The target was an anti-anti-sigma factor from Nonomuraea: MTNELGVSVTTYPRGVVIHLSGPLGAGAAQRLGEALAAVDERATPAVILDLEQVPACDVQGMGAIIAAMKHAARRDIRLIMAAAGPPVARAVERHGLTERAELRHSVREAVAELEG

The starting design was a 74-residue minibinder: RLRLTPEEEAIVRAARDAPATVLTAEEVDNFVDFAAESPNAAIEASTDDDGRLVVLIYRRAGGRINPPRYVVPR

Predicted structure:
């Protein structure tokens, strides 16, 4: 058994949801970077990071999110974080990510915003 | 430029003595790049007794100062 970050993808007309499961920690930057690299920004200009199944995020995980934000910005991909539980939301706020990141309470809310 | 109250200065001063999180140079660069673009953050870089790069990044977020400290192994 492994404690690696799980990644799966759901495609919507105006964007892609990257579903993360497990702790954001060591190795997260590689897994998330690979998932984001697979996104074709011409077809899907927005990415939602689904954090519902992410119970914890250490400093390496927070670095992975920052790297993803930097990657998305370079490609003009809109990056939205959704459904973060309290420990992850506190870490996101403590590191100031809300200055440049969009946060939504649920994936459904985030998807609806892309369609609106 | 981030200006600190005396209470915030004490928090940052204490952070300079706190344990540092070990990160790779690339990981630290990402945190530094993010902080450099923020008016609510400041960056202090130094070298420890072992010659390792030590970075203190402090930021006011949610009404509080948060000063994580990172070290890059040689």
């Amino acid at each position: 058994m492994t404690n690696e970050l799980g990644v799966s993808v759901t495609t919507y007309p105006r964007g892609v949801v990257i579903h993360l499961s497990g702790p954001l920690g060591a190795g997260a930057a590689q897994r998330l970077g690979e998932a984001l690299a697979a996104v074709d920004e011409r077809a899907t200009p927005a990415v939602i990071l689904d954090l519902e199944q992410v119970p914890a995020c250490d400093v390496q995980g927070m670095g992975a999110i920052i790297a993803a934000m930097k990657h998305a910005a370079r490609r003009d991909i809109r990056l939205i974080m959704a459904a973060a539980g309290p420990p992850v939301a506190r870490a996101v706020e403590r590191h100031g990510l809300t200055e440049r990141a969009e946060l939504r309470h649920s994936v459904r809310e985030a998807v609806a915003e892309l369609e609106g | 430029r981030l200006r600190l109250t005396p209470e915030e200065e004490a928090i940052v001063r204490a952070a300079r003595d706190a344990p540092a999180t070990v990160l790779t140079a690339e990981e630290v660069d990402n945190f530094v790049d993010f902080a450099a673009e923020s008016p609510n953050a400041a960056i202090e870089a130094s070298t420890d007794d072992d010659g390792r790069l030590v970075v203190l990044i402090y930021r006011r977020a949610g009404g509080r100062i948060n000063p994580p400290r990172y070290v890059v192994p040689r």

The site combined a largely nonpolar helical stretch of the target, from Val59 to Lys70, with a helix end and loop running from Glu93 to Arg100. The binder faced it with its second helix, two strands and nearby loops. All structures and outcomes here were computed rather than measured.

## Trial 1: Leu23 and Tyr70

The first trial, p.Leu23Val/p.Tyr70Phe, changed two binder residues that rested against the target's Val59. In the computational screen, it was predicted to weaken binding greatly. No reliable bound arrangement emerged. A shorter side chain at 23 may have covered Val59 less well, though the missing hydroxyl at 70 could also have mattered.

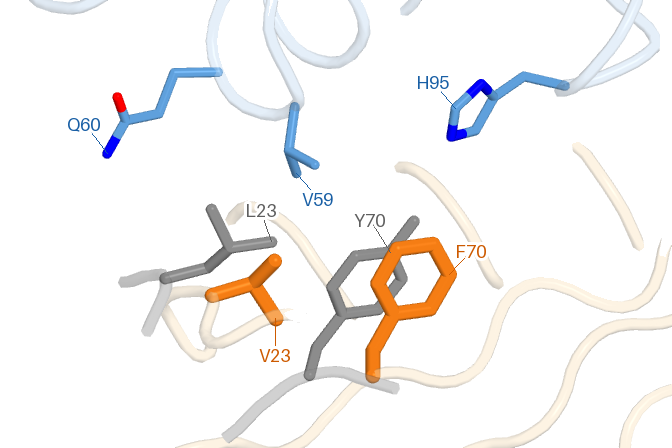
Binder substitutions p.Leu23Val/p.Tyr70Phe near target Val59, Gln60 and His95, with old side chains gray, new ones orange and target residues blue. Dashes in these pictures mark polar contacts in a single prediction; the discussion ignores those that don't recur across predictions.

## Trial 2: Asp49 and Arg59

Next came p.Asp49Glu/p.Arg59Val. The binder's Asp49 had no consistent partner, while its Arg59 lay against target His95 and Gly96, hydrogen-bonded to the His95 backbone and formed a salt bridge with Glu99. The pair brought a decline in predicted binding. The placement became uncertain, perhaps because valine could not replace arginine's polar links in this design.

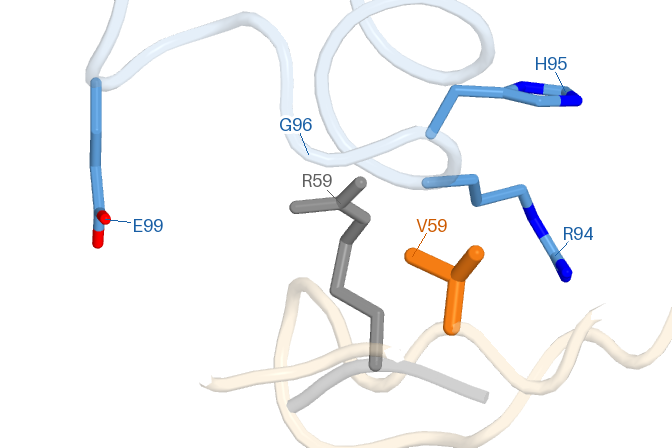
p.Arg59Val near target His95, Gly96 and Glu99.

## Trial 3: Thr21 and Arg59

In p.Thr21Ile/p.Arg59Lys, the binder exchanged a threonine touching target Val59 and the arginine that reached His95 and Glu99. The outcome was a large predicted loss of binding. The models settled on no dependable complex. Lysine kept the charge but may have lacked arginine's hydrogen-bonding geometry, or isoleucine may have fitted the loop poorly.

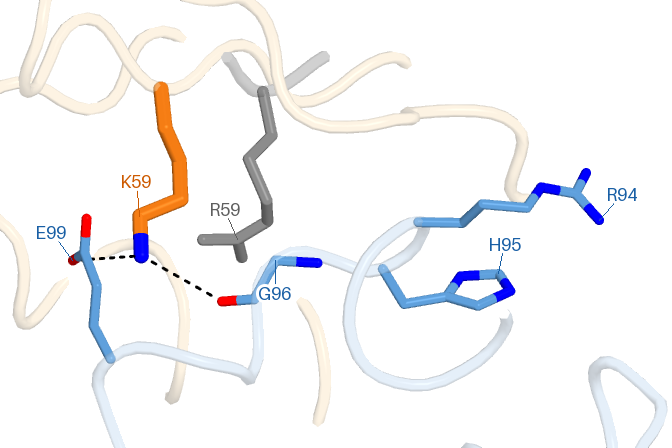
p.Arg59Lys near target His95, Gly96 and Glu99.

## Trial 4: Arg59 and Asn66

The substitutions p.Arg59Val/p.Asn66His replaced that arginine along with the binder's Asn66, which lay against target Arg94 and hydrogen-bonded to its backbone. Once they were introduced, the design became a weaker binder in the predictions. Its position was unresolved, possibly because both backbone attachments at this end of the site had been disturbed together.

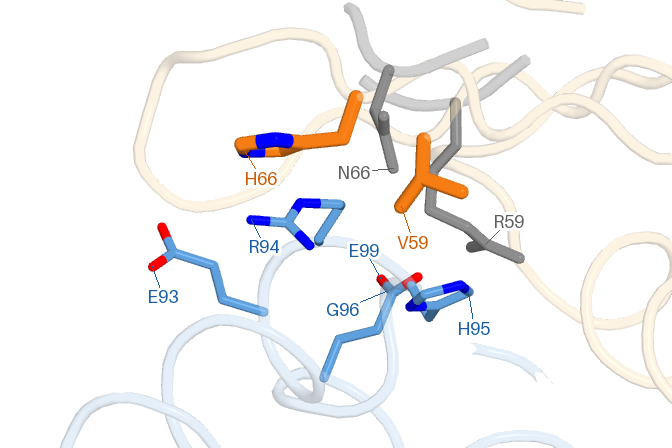
p.Arg59Val/p.Asn66His near target Arg94, His95 and Glu99.

## Trial 5: Phe34 and Gly62

Before p.Phe34Tyr/p.Gly62Ser, the binder's Phe34 nestled among target Ile66, Gly96, Leu97 and Arg100, and its Gly62 grazed Glu93. The predictions left the variant binding about as tightly as before. Tyr34 kept the ring's partners, reached Met69 and hydrogen-bonded to the Gly96 backbone, while Ser62 stayed marginal. Retaining the ring probably preserved the fit, but the starting design remained the best so far.

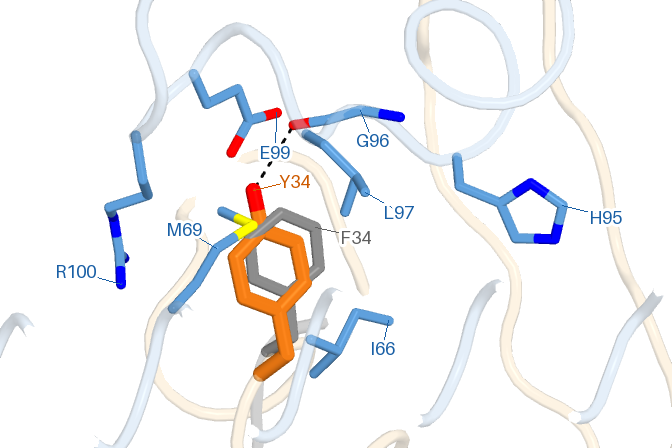
p.Phe34Tyr among target Ile66, Met69, Gly96, Leu97 and Arg100.

## Trial 6: Phe31 and Asn66

With p.Phe31His/p.Asn66His, the binder changed its Arg94 contact and a ring that sat against target Val59, Met62, Gly63, Ile66 and His95. This was predicted to weaken binding sharply. No trustworthy complex was found. Polar histidine plausibly suited that greasy patch poorly, though its effect was not separated from the change at 66.

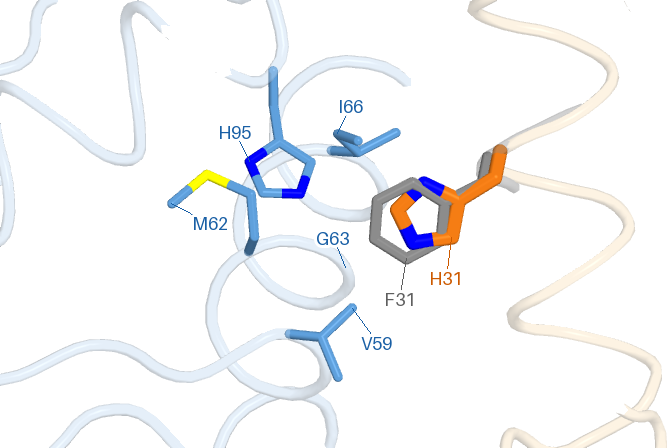
p.Phe31His, overlaid on the earlier pose, near target Val59, Met62, Ile66 and His95.

## Trial 7: Phe31 and Phe34

The pair p.Phe31Leu/p.Phe34Asp replaced both binder rings flanking target Ile66. What followed was a decline in computed binding. The binder had no clear resting place. Leucine offered less surface, and aspartate probably put a charge where Ile66 and Leu97 favored nonpolar company.

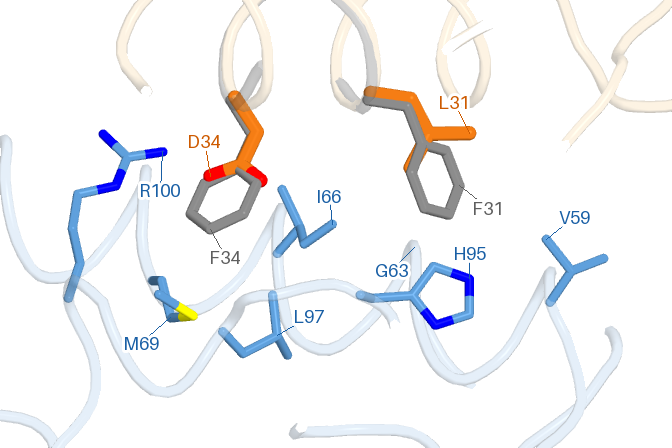
p.Phe31Leu/p.Phe34Asp, overlaid on the earlier pose, near target Val59, Ile66 and Leu97.

## Trial 8: Glu27, Asn40 and Asn66

In p.Glu27Gln/p.Asn40Lys/p.Asn66Glu, the binder gave up a glancing contact with target Gln60 and hydrogen bonds to Glu99 and the Arg94 backbone, respectively. The outcome was a steep loss of predicted binding. Lysine near Glu99 and glutamate near Arg94 looked complementary on paper, yet no convincing complex formed. The original asparagines may have supplied a geometry that opposite charges could not.

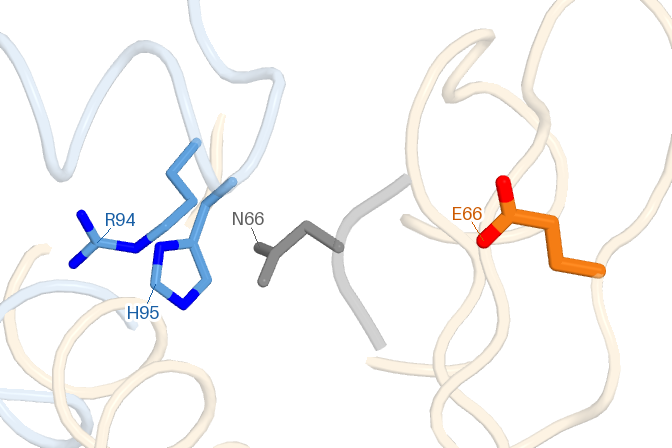
p.Asn66Glu, overlaid on the earlier pose, near target Arg94 and His95.

## Trial 9: Phe34 and Arg59

The substitutions p.Phe34Asp/p.Arg59Thr removed the binder's ring beside target Leu97 and its arginine beside His95 and Glu99. With them, the design became a much weaker binder in the models. Its placement was unreliable, perhaps because nonpolar packing and polar links had been given up at once.

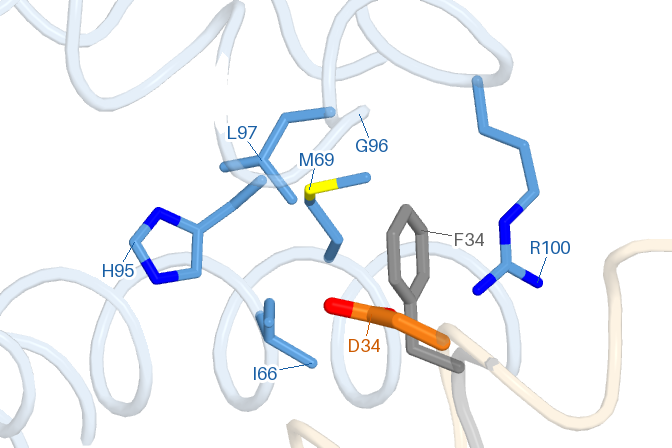
p.Phe34Asp, overlaid on the earlier pose, near target Ile66, Leu97 and Arg100.

## Trial 10: Glu27 and Phe34

Next, p.Glu27Asp/p.Phe34Leu shortened the binder's glutamate near target Gln60 and swapped the ring between Ile66 and Leu97. The variant was expected to bind less tightly. No bound position could be trusted. Since Glu27 had hardly engaged the target, the likelier explanation was that leucine filled the ring's space incompletely.

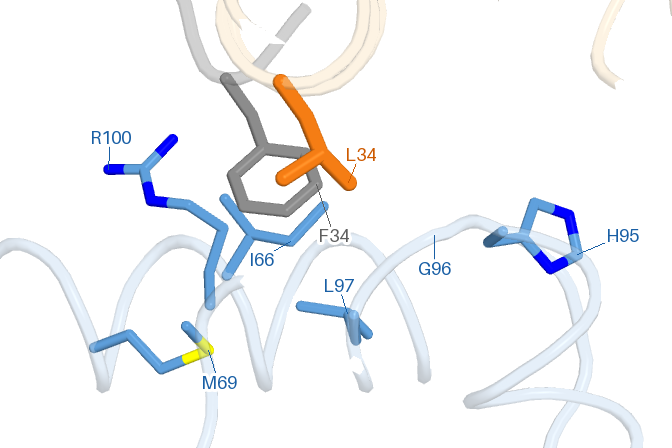
p.Phe34Leu near target Ile66, Leu97 and Arg100.

## Trial 11: Ala61 and Pro68

The pair p.Ala61Ser/p.Pro68His altered two binder strand residues: Ala61 skimmed target Glu93 and Arg94, and Pro68 made no lasting contact. In the screen, it was predicted to strengthen binding, making this the best design so far.

Ser61 hydrogen-bonded to the Glu93 backbone, and His68 settled against target His95. The binder's Asn66 gained a hydrogen bond to Arg94, while Arg59 lost its salt bridge with Glu99. Putting two nearly idle positions to work probably outweighed that loss.

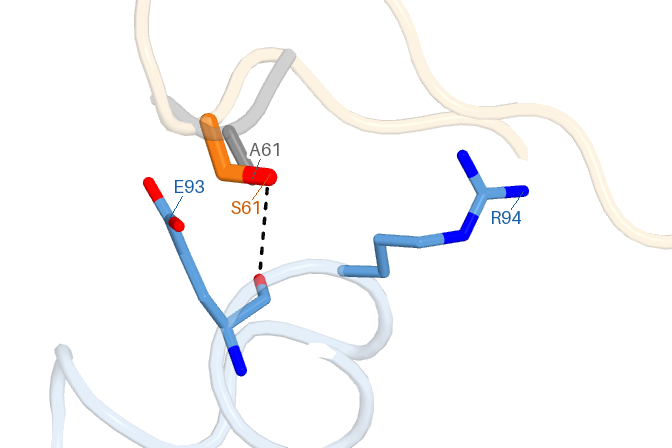
p.Ala61Ser near target Glu93 and Arg94.

## Trial 12: Arg59 and Asn66

The pair p.Arg59Val/p.Asn66His returned, now alongside Ser61 and His68. Here the binder's Arg59 touched target His95 and Gly96 and bonded to the His95 backbone, while Asn66 touched and bonded to Arg94. Introducing it improved predicted binding and gave a new best design so far.

Val59 and His66 lay against target His95 and Arg94, respectively, without the old hydrogen bonds, but His68 now leaned on Arg94 and bonded to its backbone. Phe34 traded Gly96 for Met69, and Ser38 lost its bond to Glu99. These same substitutions had fared worse in trial 4, so Ser61 and His68 probably supplied the anchoring that let them work.

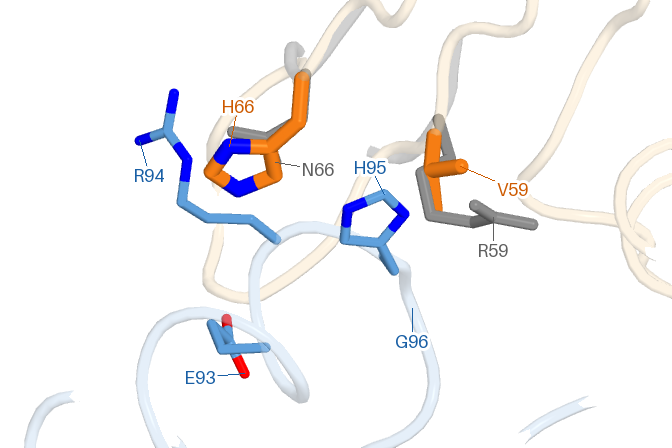
p.Arg59Val/p.Asn66His near target Arg94, His95 and Gly96.

## Trial 13: Phe31, Glu37 and Ser38

In p.Phe31Ala/p.Glu37Lys/p.Ser38Asp, the binder changed its ring on the target's nonpolar helix, a salt bridge to Arg100 and a serine that brushed Arg100. The outcome was a large loss of computed binding. No credible complex remained. Alanine likely left the patch uncovered, and Lys37 may have repelled Arg100.

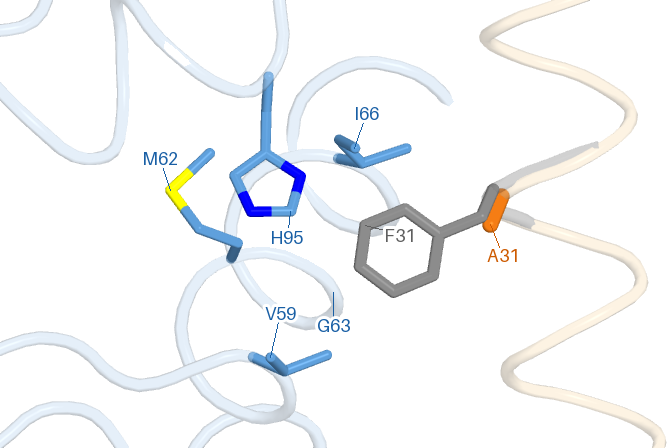
p.Phe31Ala, overlaid on the earlier pose, near target Val59, Met62, Gly63 and Ile66.

## Trial 14: Glu27 and Phe34

Before p.Glu27Ala/p.Phe34Val, the binder's Glu27 grazed target Gln60, while Phe34 contacted Ile66, Met69, Leu97 and Arg100 and bonded to Arg100 through its own backbone. Once changed, the design became a weaker predicted binder. Ala27 had no regular partner, and Val34 retained only Ile66 and Leu97, although binder Asn30 picked up Ile66. Valine seemed too small to span the ring's space.

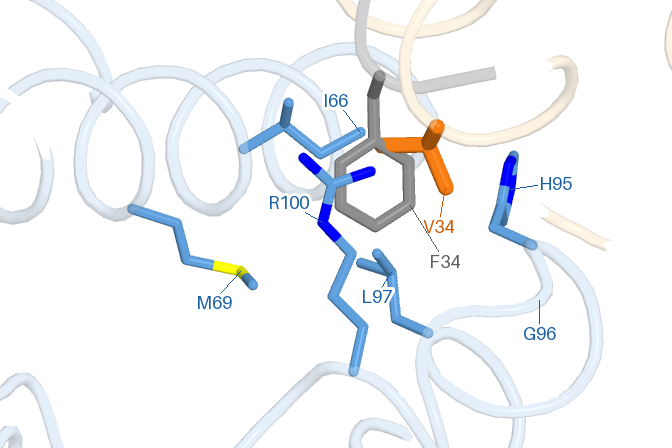
p.Phe34Val near target Ile66, Met69, Leu97 and Arg100.

## Trial 15: Val22, Ala35 and Ser61

The substitutions p.Val22Glu/p.Ala35Tyr/p.Ser61Gly changed two binder residues without stable contacts and the serine bonded to the target's Glu93 backbone. The models had the variant binding more tightly, and it became the best design so far.

Tyr35 hydrogen-bonded to the His95 backbone, Gly61 only skimmed Glu93 and Gly96, and Glu22 stayed disengaged. Binder Asn30 gained bonds to the Gly63 backbone and Lys70, and Phe34 reached Lys70. Meanwhile, Thr21 left target Val59, Phe31 left His95, and the Glu37 salt bridge with Arg100 disappeared. Tyrosine's reach may have helped reseat the helix, but no substitution was tested alone.

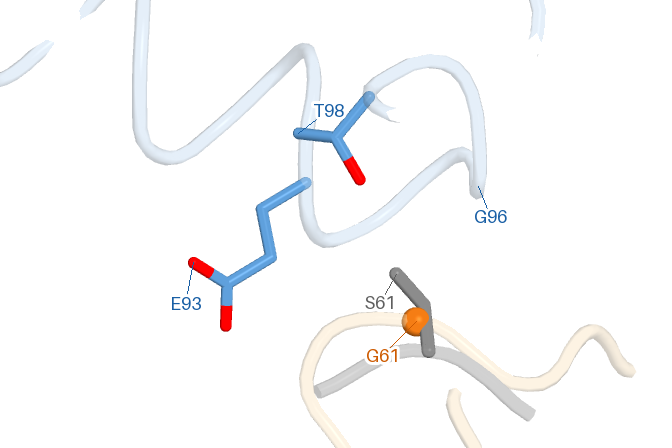
p.Ser61Gly near target Glu93, Gly96 and Thr98.

## Trial 16: Glu22 and Arg60

In p.Glu22Ala/p.Arg60Asn, the binder's Glu22 had no steady partner, and its Arg60 just brushed target Gly96. Binding was predicted to stay about the same, and the variant was not carried forward. Ala22 and Asn60 were equally peripheral, suggesting that neither position contributed much.

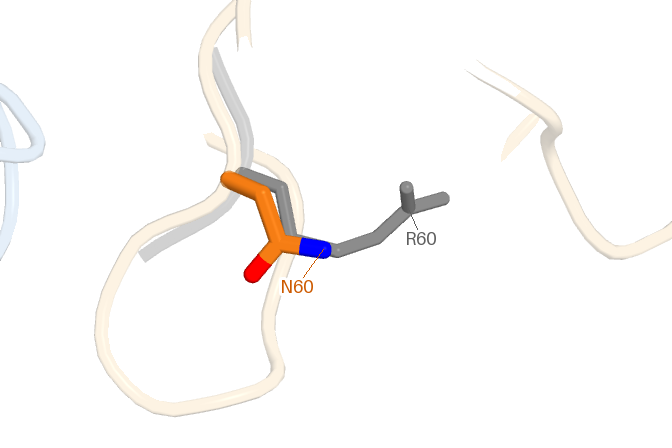
p.Arg60Asn, with no target residue close enough to be drawn.

## What the predictions favored

The best design overall came from trial 15: RLRLTPEEEAIVRAARDAPATELTAEEVDNFVDFYAESPNAAIEASTDDDGRLVVLIYVRGGGRIHPHRYVVPR

It carried p.Val22Glu/p.Ala35Tyr/p.Arg59Val/p.Ala61Gly/p.Asn66His/p.Pro68His and was predicted to bind far better than the start, with a confidently modelled interface.

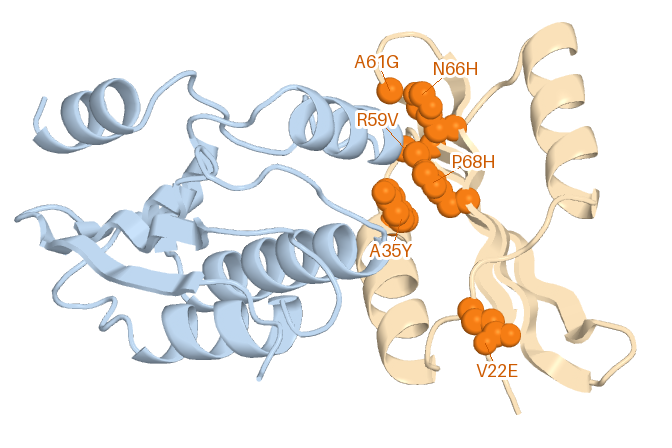
The final complex, with the target pale blue, the binder pale orange and side chains that differ from the start as orange spheres.

The predictions favored large aromatic side chains at binder positions 31 and 34, covering the target's nonpolar helix and Leu97. Tyrosine was tolerated at 34. Beside them, binder Leu23 and Tyr70 covered target Val59, and Asn30 hydrogen-bonded to Gly63 and Lys70.

Around target Arg94 and His95, the models favored side chains able to bond to the backbone, as binder Tyr35 and His68 did, supported by packing from Val59 and His66. That last pair helped only after positions 61 and 68 had changed, and the salt bridges to Glu99 and Arg100 were absent from the best design.

Although substitutions always came in groups, the predictions argued against smaller or charged replacements for the two rings, against trusting charge pairing alone, and against removing backbone hydrogen bonds near Arg94 and His95 before other anchors were in place.